# Designing a nanobody against a DUF6898 domain-containing protein

The starting design is a nanobody (VHH) set against a DUF6898 domain-containing protein from Novispirillaceae. All structures here are generated by a model, and all binding effects are predicted from them, not measured.

Target: MELVVGKACMVAPSSDEVLFEIRILGNSAQVSAIHVPTNTEVKVVCPAALPAALMQKAALRRLLWVLGRPKRP

Starting nanobody: QVQLQESGGGLVQAGGSLRLSCAASRSISSIEFMNWYRQPPGMQRELVATIMNDGDTYYADSVKGRFTISRDRARNTVYLQMNSLKPEDTGVYYCNAERIDYYTGAFYPYWGQGTQVTVSS

This is the structural model for those sequences.
Amino acid sequence: MELVVGKACMVAPSSDEVLFEIRILGNSAQVSAIHVPTNTEVKVVCPAALPAALMQKAALRRLLWVLGRPKRP
Amino acid sequence: QVQLQESGGGLVQAGGSLRLSCAASRSISSIEFMNWYRQPPGMQRELVATIMNDGDTYYADSVKGRFTISRDRARNTVYLQMNSLKPEDTGVYYCNAERIDYYTGAFYPYWGQGTQVTVSS
Repeated sequence: MELVVGKACMVAPSSDEVLFEIRILGNSAQVSAIHVPTNTEVKVVCPAALPAALMQKAALRRLLWVLGRPKRP
Repeated sequence: QVQLQESGGGLVQAGGSLRLSCAASRSISSIEFMNWYRQPPGMQRELVATIMNDGDTYYADSVKGRFTISRDRARNTVYLQMNSLKPEDTGVYYCNAERIDYYTGAFYPYWGQGTQVTVSS
């Protein structure tokens, strides 16, 4: 099944797809990171003046933390 | 909900140093970024430095090598050590954080009231 997700920041890894969306809100940026295979989305807020790479790093770090949390077996 | 209070500003001669403090009223463990901004006279507010929850830092080019952001988690306080100050560093310095509620997605920006830094030549 093909999942169509809008790409706001041009990152689409081949085997573990993570997509980013950056929305500027005044002095802040809302950054969404979406793990496509699990349909897991997280958001972080950061200074709008940061380079996009640091914004994506923070969002990815949060996403990986959420994905790595233990589940009840 | 989180209140931020800056302190440590003042008048200093060029080449001098100041240390700013930003005390938070409660735990900041859920906050991804703690930030310092400044507003020079007659100019827009600009980002100076950021410390991320994992300890990584970012500095504006104009302050790299002179300013250091750090954090004391036990005191819920973030610091900005400012060395080799220049008249161009004059402005009101603001502490800033933003929290997101991971369950609702709501954003909660927090700003201090600012502390004046004046660097004379």

Numbering is sequential along each chain, not by an antibody scheme.

The nanobody lies across a strand, a loop and a helix of the target. In CDR1, Phe33 rests on target Val45, Cys46, Pro47, Leu50 and Ala58, while Glu32 forms salt bridges with target Arg61 and Arg62. In CDR2, Asp56 pairs with target Lys57, and Tyr58 covers target Leu50, Pro51 and Leu54. CDR3 reaches both the strand and the helix. Each step mutates the running best and is compared with it.

## Step 1: p.Phe33Ile and p.Tyr58Asp

What happens when aromatic residues in CDR1 and CDR2 are replaced together?

Prediction: The pair is expected to reduce affinity sharply, so the starting design stays.

The model cannot place this variant reliably. Both rings covered hydrophobic target surface, including Leu50, which a smaller isoleucine and a charged aspartate plausibly cover less well. Their separate effects are unknown.

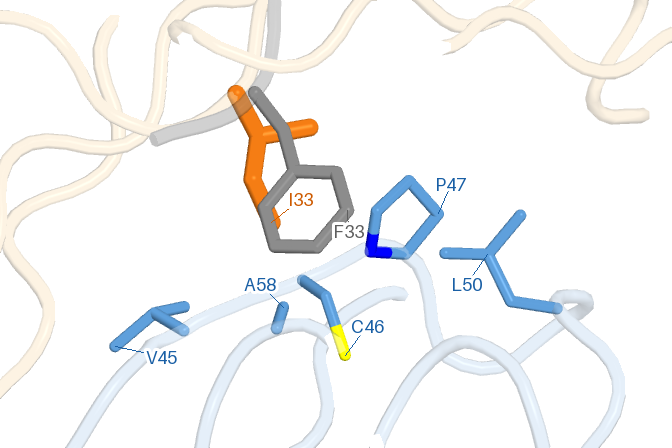
Binder p.Phe33Ile, overlaid on the earlier pose near target Val45, Pro47 and Leu50, with the old side chain gray, the new one orange and target residues blue. Dashes in these pictures mark polar contacts in a single prediction; the discussion ignores those that don't recur across predictions.

## Step 2: p.Asp56Ser

How does a neutral residue fare at this CDR2 position?

Prediction: Expected affinity is about the same, and Asp56 is kept.

The salt bridge to target Lys57 becomes a hydrogen bond, suggesting that a polar partner suffices here.

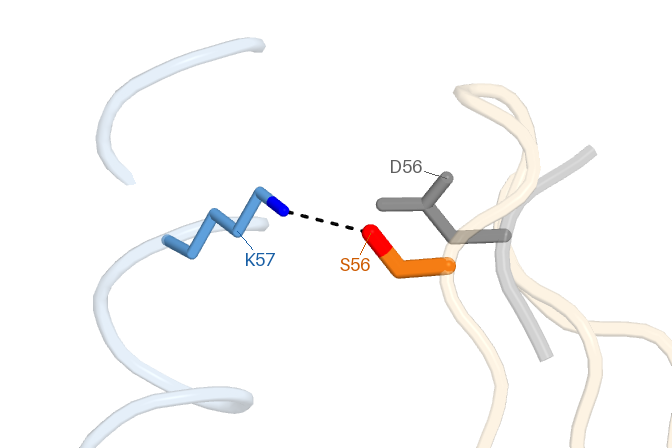
Binder p.Asp56Ser beside target Lys57.

## Step 3: p.Phe33Tyr and p.Asn53Ser

What follows from a hydroxyl on the CDR1 ring and a smaller residue in CDR2?

Prediction: Predicted affinity is lower, and the pair is dropped.

Tyr33 keeps most of the phenylalanine's contacts but loses target Pro47. Ser53, like asparagine, only grazes target Arg61. The hydroxyl may suit its nonpolar surroundings poorly, though neither mutation is tested alone.

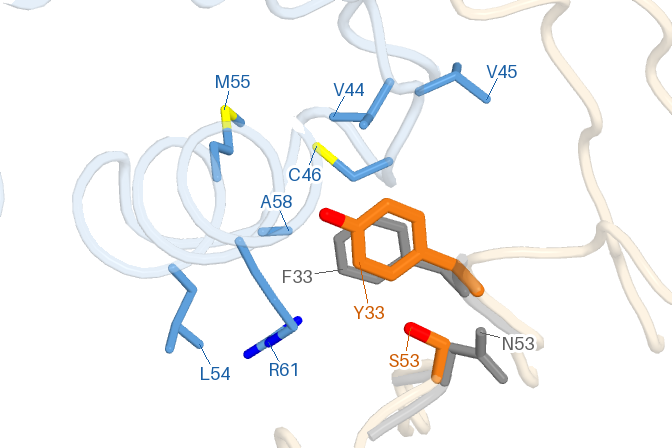
Binder p.Phe33Tyr and p.Asn53Ser, with target residues including Val45, Cys46, Ala58 and Arg61.

## Step 4: p.Ala106Pro

What does proline do in CDR3?

Prediction: Affinity is expected to hold roughly steady, and the running best stands.

Neither residue makes lasting contact with the target. Binder Asp54 stops resting on target Arg61, at no evident cost.

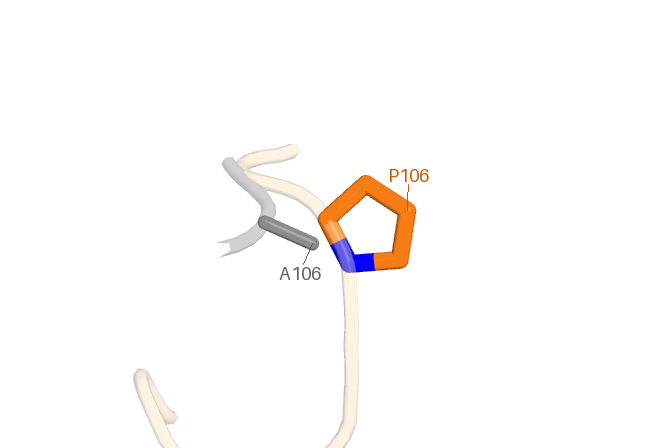
Binder p.Ala106Pro, with the old binder overlaid on the new pose and no target residue near enough to draw.

## Step 5: p.Phe107Asn

How does a small amide compare with a ring in CDR3?

Prediction: The mutation is expected to enhance affinity, and it joins the running best.

Phe107 lay against target Leu25 and Val45. Asn107 keeps the Val45 contact and hydrogen-bonds to that residue's backbone, a natural partner at a strand edge. Binder Tyr102 gains packing on target Arg61 and a bond from its own backbone to target Arg62, while binder Tyr103 reaches target Trp65. Removing the bulky ring may let CDR3 settle against the helix.

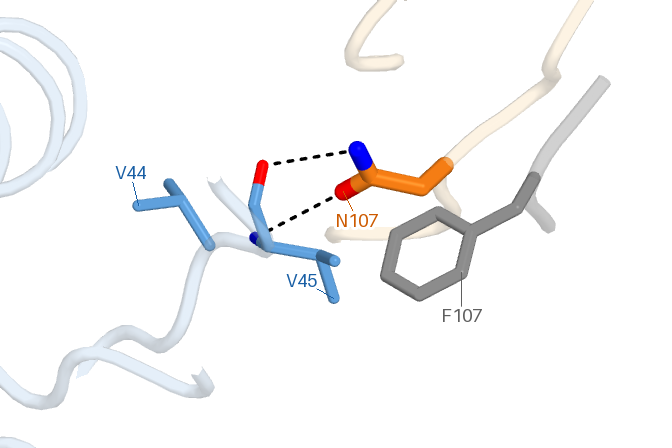
Binder p.Phe107Asn near target Val44 and Val45, with the old binder overlaid on the new pose.

## Step 6: p.Thr104Ile

What if this CDR3 threonine becomes hydrophobic?

Prediction: This is expected to reduce affinity, so Thr104 stays.

Both side chains merely brush target Arg62, but binder Tyr102 loses its packing on target Arg61. Isoleucine may disturb the loop without burying any useful surface.

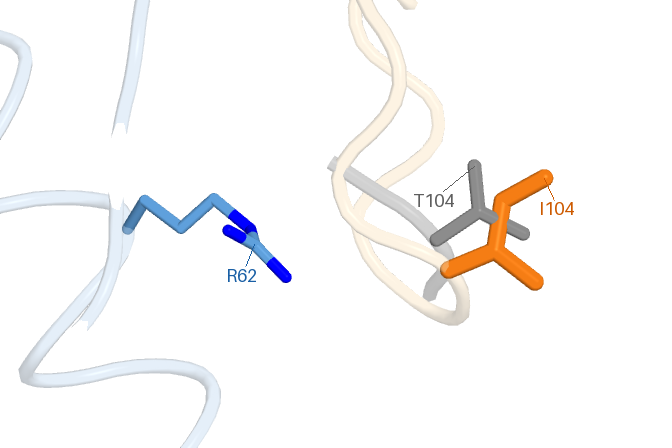
Binder p.Thr104Ile near target Arg62.

## Step 7: p.Tyr102His

How does a smaller ring fare at this CDR3 position?

Prediction: Predicted affinity is lower, and tyrosine is retained.

Tyr102 lies against target Arg61, Arg62 and Trp65. Histidine keeps the last two but loses Arg61 and the backbone hydrogen bond to Arg62, although binder Ile100 now touches that arginine. A broad aromatic face probably suits these flat, stackable side chains better.

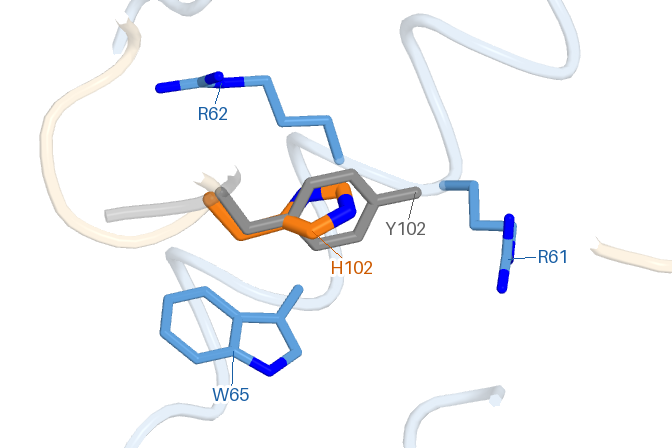
Binder p.Tyr102His with target Arg61, Arg62 and Trp65.

## Step 8: p.Tyr102Asp

What about a negative charge at the same position?

Prediction: Aspartate is expected to reduce affinity and is not carried forward.

Asp102 touches target Trp65 and bonds through its backbone to target Arg69, but forms no salt bridge and leaves Arg61 and Arg62. Binder Ile100 and Asp101 pick up target Arg62, while binder Tyr103 loses Trp65. Charge apparently cannot replace the ring's packing.

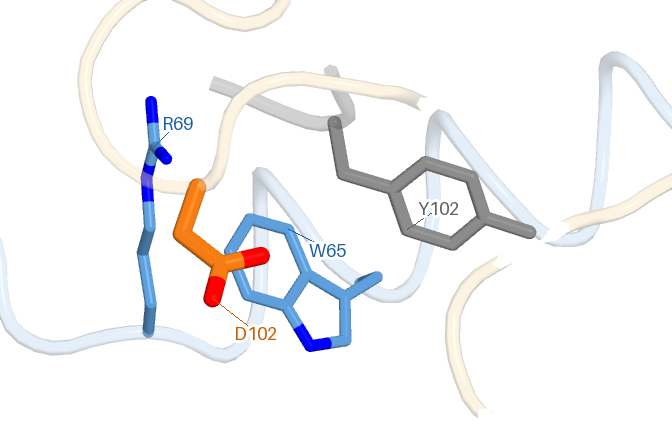
Binder p.Tyr102Asp near target Trp65 and Arg69, with the old binder overlaid on the new pose.

## Step 9: p.Asn35Tyr and p.Asn107Asp

What comes of a ring in CDR1 and an acid in CDR3?

Prediction: Predicted affinity is much lower, and both are discarded.

Tyr35 presses on target Pro47, which asparagine only skimmed. Asp107 trades target Val45 for a salt bridge with target Arg62. Meanwhile binder Phe33, Thr50 and Met52 lose contact with target Pro47, Leu50 and Leu54, respectively. The new interactions seem to cost hydrophobic packing, and either mutation could be responsible.

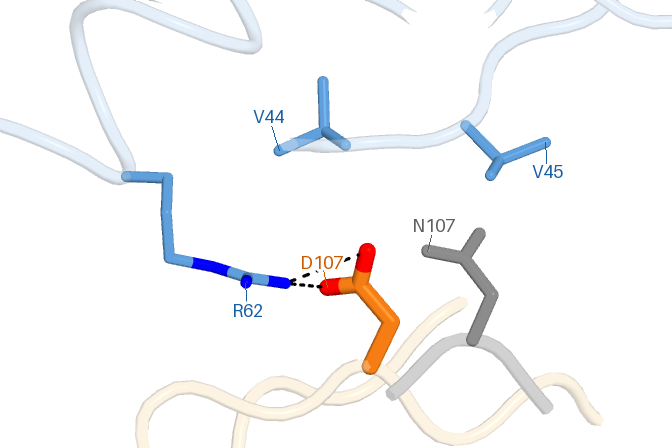
Binder p.Asn107Asp with target Val44, Val45 and Arg62.

## Step 10: p.Glu98Ile, p.Ala106Glu and p.Pro109Asn

How do these CDR3 mutations fare together?

Prediction: Predicted affinity is higher, and all three enter the running best.

Glu98 had no stable contact by this stage, whereas Ile98 lies on target Val45, Cys46 and Pro47, a good nonpolar match. Glu106 stays clear of the target, and Asn109 just reaches target Ser28. Binder Asn107 adds packing on target Val44 and a hydrogen bond to the backbone of target Lys43, though binder Tyr102 leaves target Arg61. Ile98 is a plausible contributor, but its effect is not isolated.

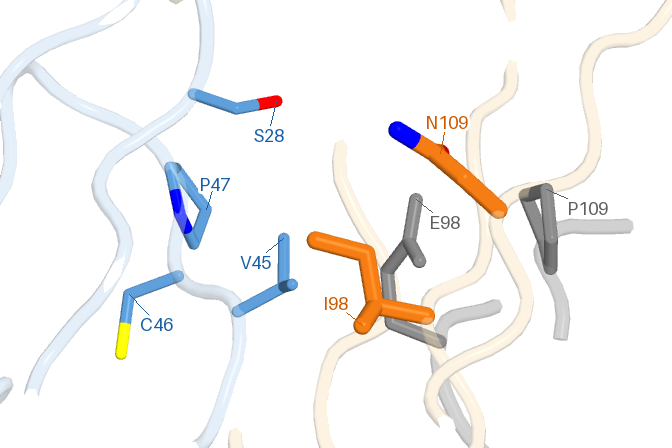
Binder p.Glu98Ile and p.Pro109Asn with target Ser28, Val45, Cys46 and Pro47.

## Step 11: p.Thr104Ser

What does removing a methyl group do here in CDR3?

Prediction: Expected affinity is essentially unchanged, and Thr104 remains.

Serine, like threonine, hardly meets target Arg62. Taken with the isoleucine result, this suggests a preference for small polar residues.

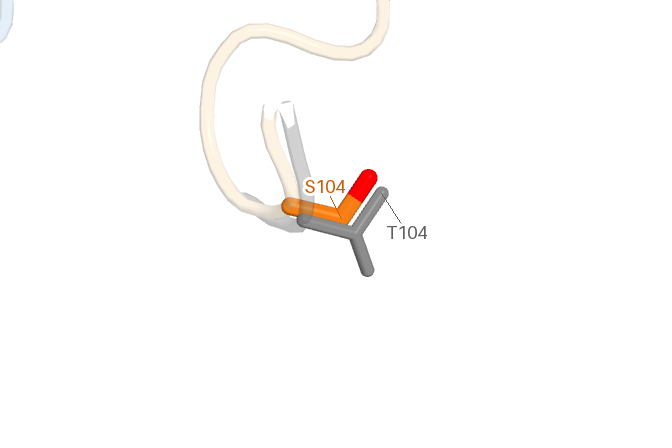
Binder p.Thr104Ser, with no target residue near enough to draw.

## Step 12: p.Phe33Tyr and p.Asp54Arg

How does tyrosine in CDR1 combine with a charge reversal in CDR2?

Prediction: The combination is expected to reduce affinity and is set aside.

Tyr33 loses target Ala58. Asp54 had a salt bridge with target Lys57, whereas Arg54 lies against target Arg61, bringing positive charges together. Nearby contacts shuffle, with binder Met52 moving from target Leu54 and Lys57 to Leu50. Both repulsion and poorer packing may contribute.

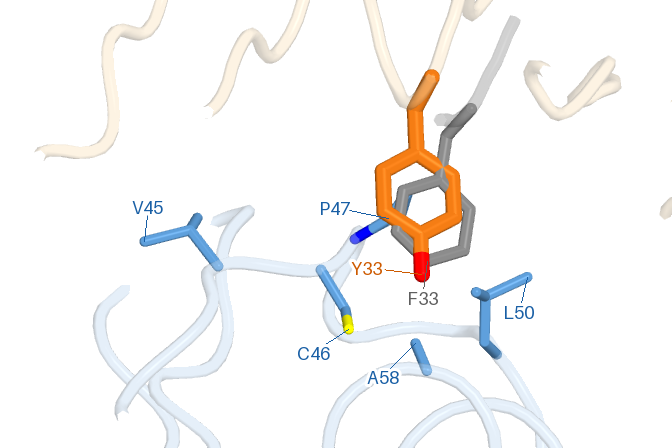
Binder p.Phe33Tyr with target Val45, Cys46, Pro47, Leu50 and Ala58.

## Step 13: p.Phe33Leu, p.Asn107Arg and p.Asn109Gly

What happens with leucine in CDR1 and arginine and glycine in CDR3?

Prediction: A large fall in affinity is expected, leaving the running best as it was.

No dependable binding arrangement emerges. The mutations remove the Phe33 ring and the amide that bonded to the backbone of target Lys43 and Val45, and add positive charge near a basic surface. Their shares cannot be separated.

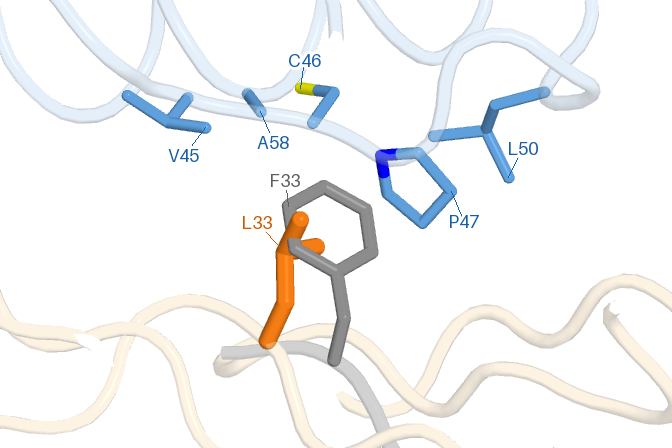
Binder p.Phe33Leu with target Val45, Cys46, Pro47, Leu50 and Ala58.

## Step 14: p.Phe33Tyr and p.Gly105Thr

What if the CDR1 tyrosine accompanies a branched residue in CDR3?

Prediction: Predicted affinity is far lower, so neither is kept.

Tyr33 preserves the ring's contacts and adds a hydrogen bond to the backbone of target Leu54. Thr105, like glycine, only skirts target Lys43 and Arg62, and binder Met52 loses target Lys57. These contacts do not explain so large a drop.

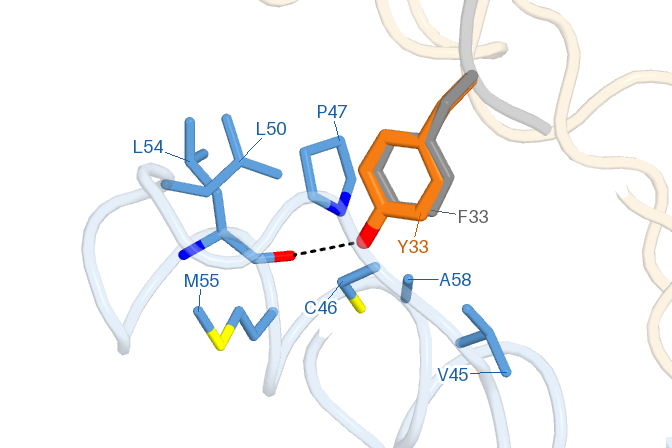
Binder p.Phe33Tyr with target residues including Pro47, Leu50, Leu54 and Ala58.

## Step 15: p.Asn35Tyr and p.Asn109Phe

How do added rings in CDR1 and CDR3 fare?

Prediction: They are expected to reduce affinity greatly, and both asparagines stay.

Tyr35 again rests on target Pro47, Phe109 scarcely reaches target Ser28, and binder Met52 loses target Lys57. The contacts offer no clear cause. Both variants containing Tyr35 fare poorly, which casts suspicion on it without isolating it.

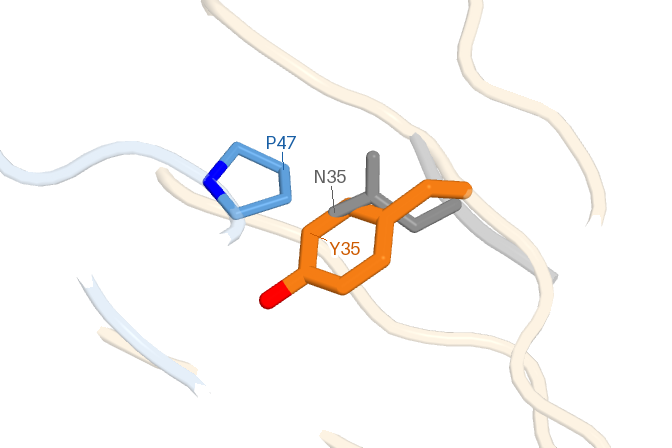
Binder p.Asn35Tyr beside target Pro47.

## Step 16: p.Asn53Leu and p.Asn107Val

What happens when asparagines in CDR2 and CDR3 become aliphatic?

Prediction: The pair is expected to enhance affinity and becomes part of the running best.

Leu53 lies against target Arg61, whose long hydrocarbon stem can accommodate nonpolar neighbors, and binder Tyr102 regains that arginine. Val107 keeps target Val45 but gives up Val44 and both backbone hydrogen bonds. Binder Ile98 loses target Val45 and Cys46, and binder Met52 loses target Lys57. Better packing around Arg61 may outweigh these losses, though neither mutation can take sole credit.

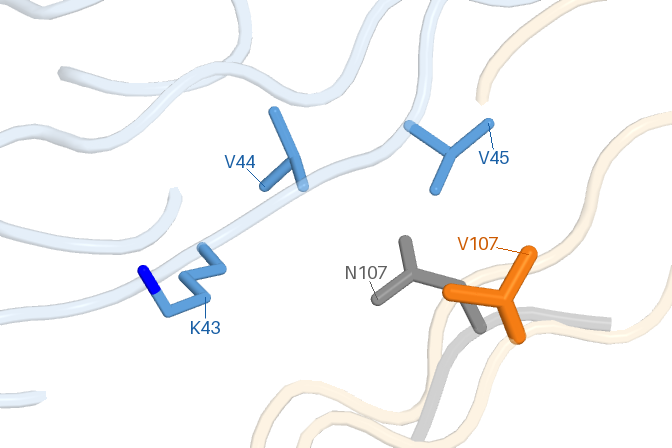
Binder p.Asn107Val with target Lys43, Val44 and Val45.

## Step 17: p.Phe33Leu

What does leucine do on its own at this CDR1 position?

Prediction: Predicted affinity is much lower, and Phe33 stays.

Of target Cys46, Pro47, Leu50 and Ala58, leucine keeps only Cys46. Binder Tyr37 takes over target Pro47 from binder Ile98, and binder Tyr102 loses target Arg61. Hydrophobicity alone seems insufficient, probably because the phenyl ring's shape lets it span strand, loop and helix.

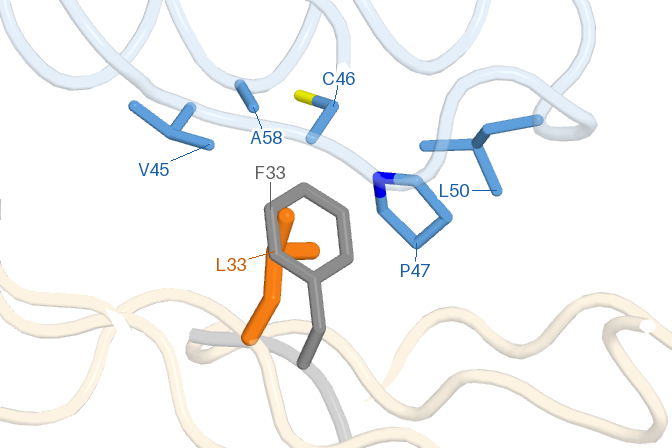
Binder p.Phe33Leu with target Val45, Cys46, Pro47, Leu50 and Ala58.

## Step 18: p.Glu32Asn and p.Ile98Val

What follows from a neutral residue in CDR1 and a shorter one in CDR3?

Prediction: A steep reduction in affinity is expected, and the pair is not adopted.

Asn32 loses the salt bridge to target Arg61, while Val98 falls short of target Pro47 and only brushes Val45. Binder Tyr58 gains a hydrogen bond to the backbone of target Ala49, which apparently cannot compensate. Either loss could dominate.

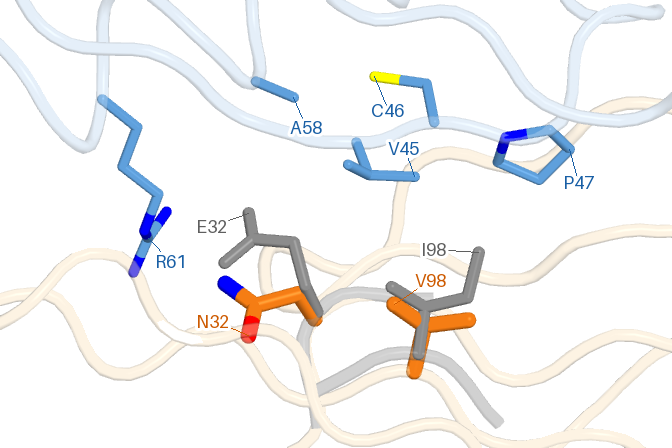
Binder p.Ile98Val and p.Glu32Asn with target Val45, Cys46, Pro47, Ala58 and Arg61.

## The resulting design

The best design overall comes from step 16 and carries p.Asn53Leu, p.Glu98Ile, p.Ala106Glu, p.Phe107Val and p.Pro109Asn. Its predicted affinity is far higher than the starting design's, and its interface is modelled with confidence.

Final nanobody: QVQLQESGGGLVQAGGSLRLSCAASRSISSIEFMNWYRQPPGMQRELVATIMLDGDTYYADSVKGRFTISRDRARNTVYLQMNSLKPEDTGVYYCNAIRIDYYTGEVYNYWGQGTQVTVSS

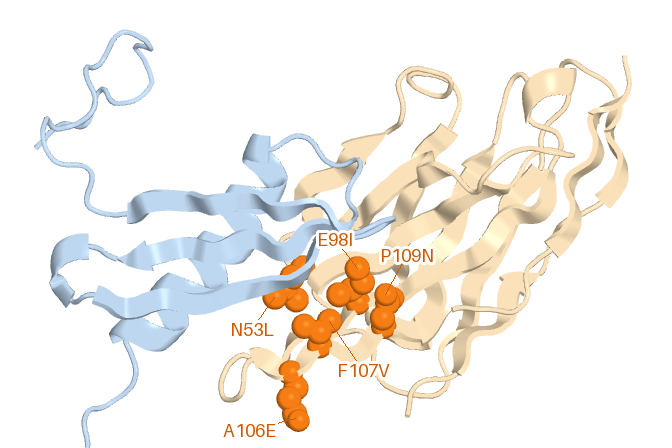
The whole final complex, with the target pale blue, the binder pale orange and side chains that differ from the start as orange spheres.

## What this target wants from a binder

The predictions favor close nonpolar packing on the target's patch of Cys46, Pro47, Leu50 and Ala58. Binder position 33 is best filled by phenylalanine, as every variant replacing it fares worse, although only leucine is tested alone. Binder Ile98, Met52 and Tyr58 extend that hydrophobic cover. Beside target Val45, binder position 107 does well with a compact, uncharged asparagine or valine.

On the target's basic helix, the predictions favor both charge pairing and packing. Binder Glu32 and Asp54 pair with target Arg61, and Asp54 and Asp56 with target Lys57, though serine serves about equally at 56. Binder Leu53 rests on target Arg61, Tyr102 spans target Arg61, Arg62 and Trp65, and Tyr103 adds to the Trp65 contact.

The predictions argue against histidine or aspartate at binder position 102 and isoleucine at 104. On weaker evidence from combined mutations, they also disfavor tyrosine at 35, arginine at 54, a charge at 107, threonine at 105, and losing the Glu32 acid while shortening Ile98.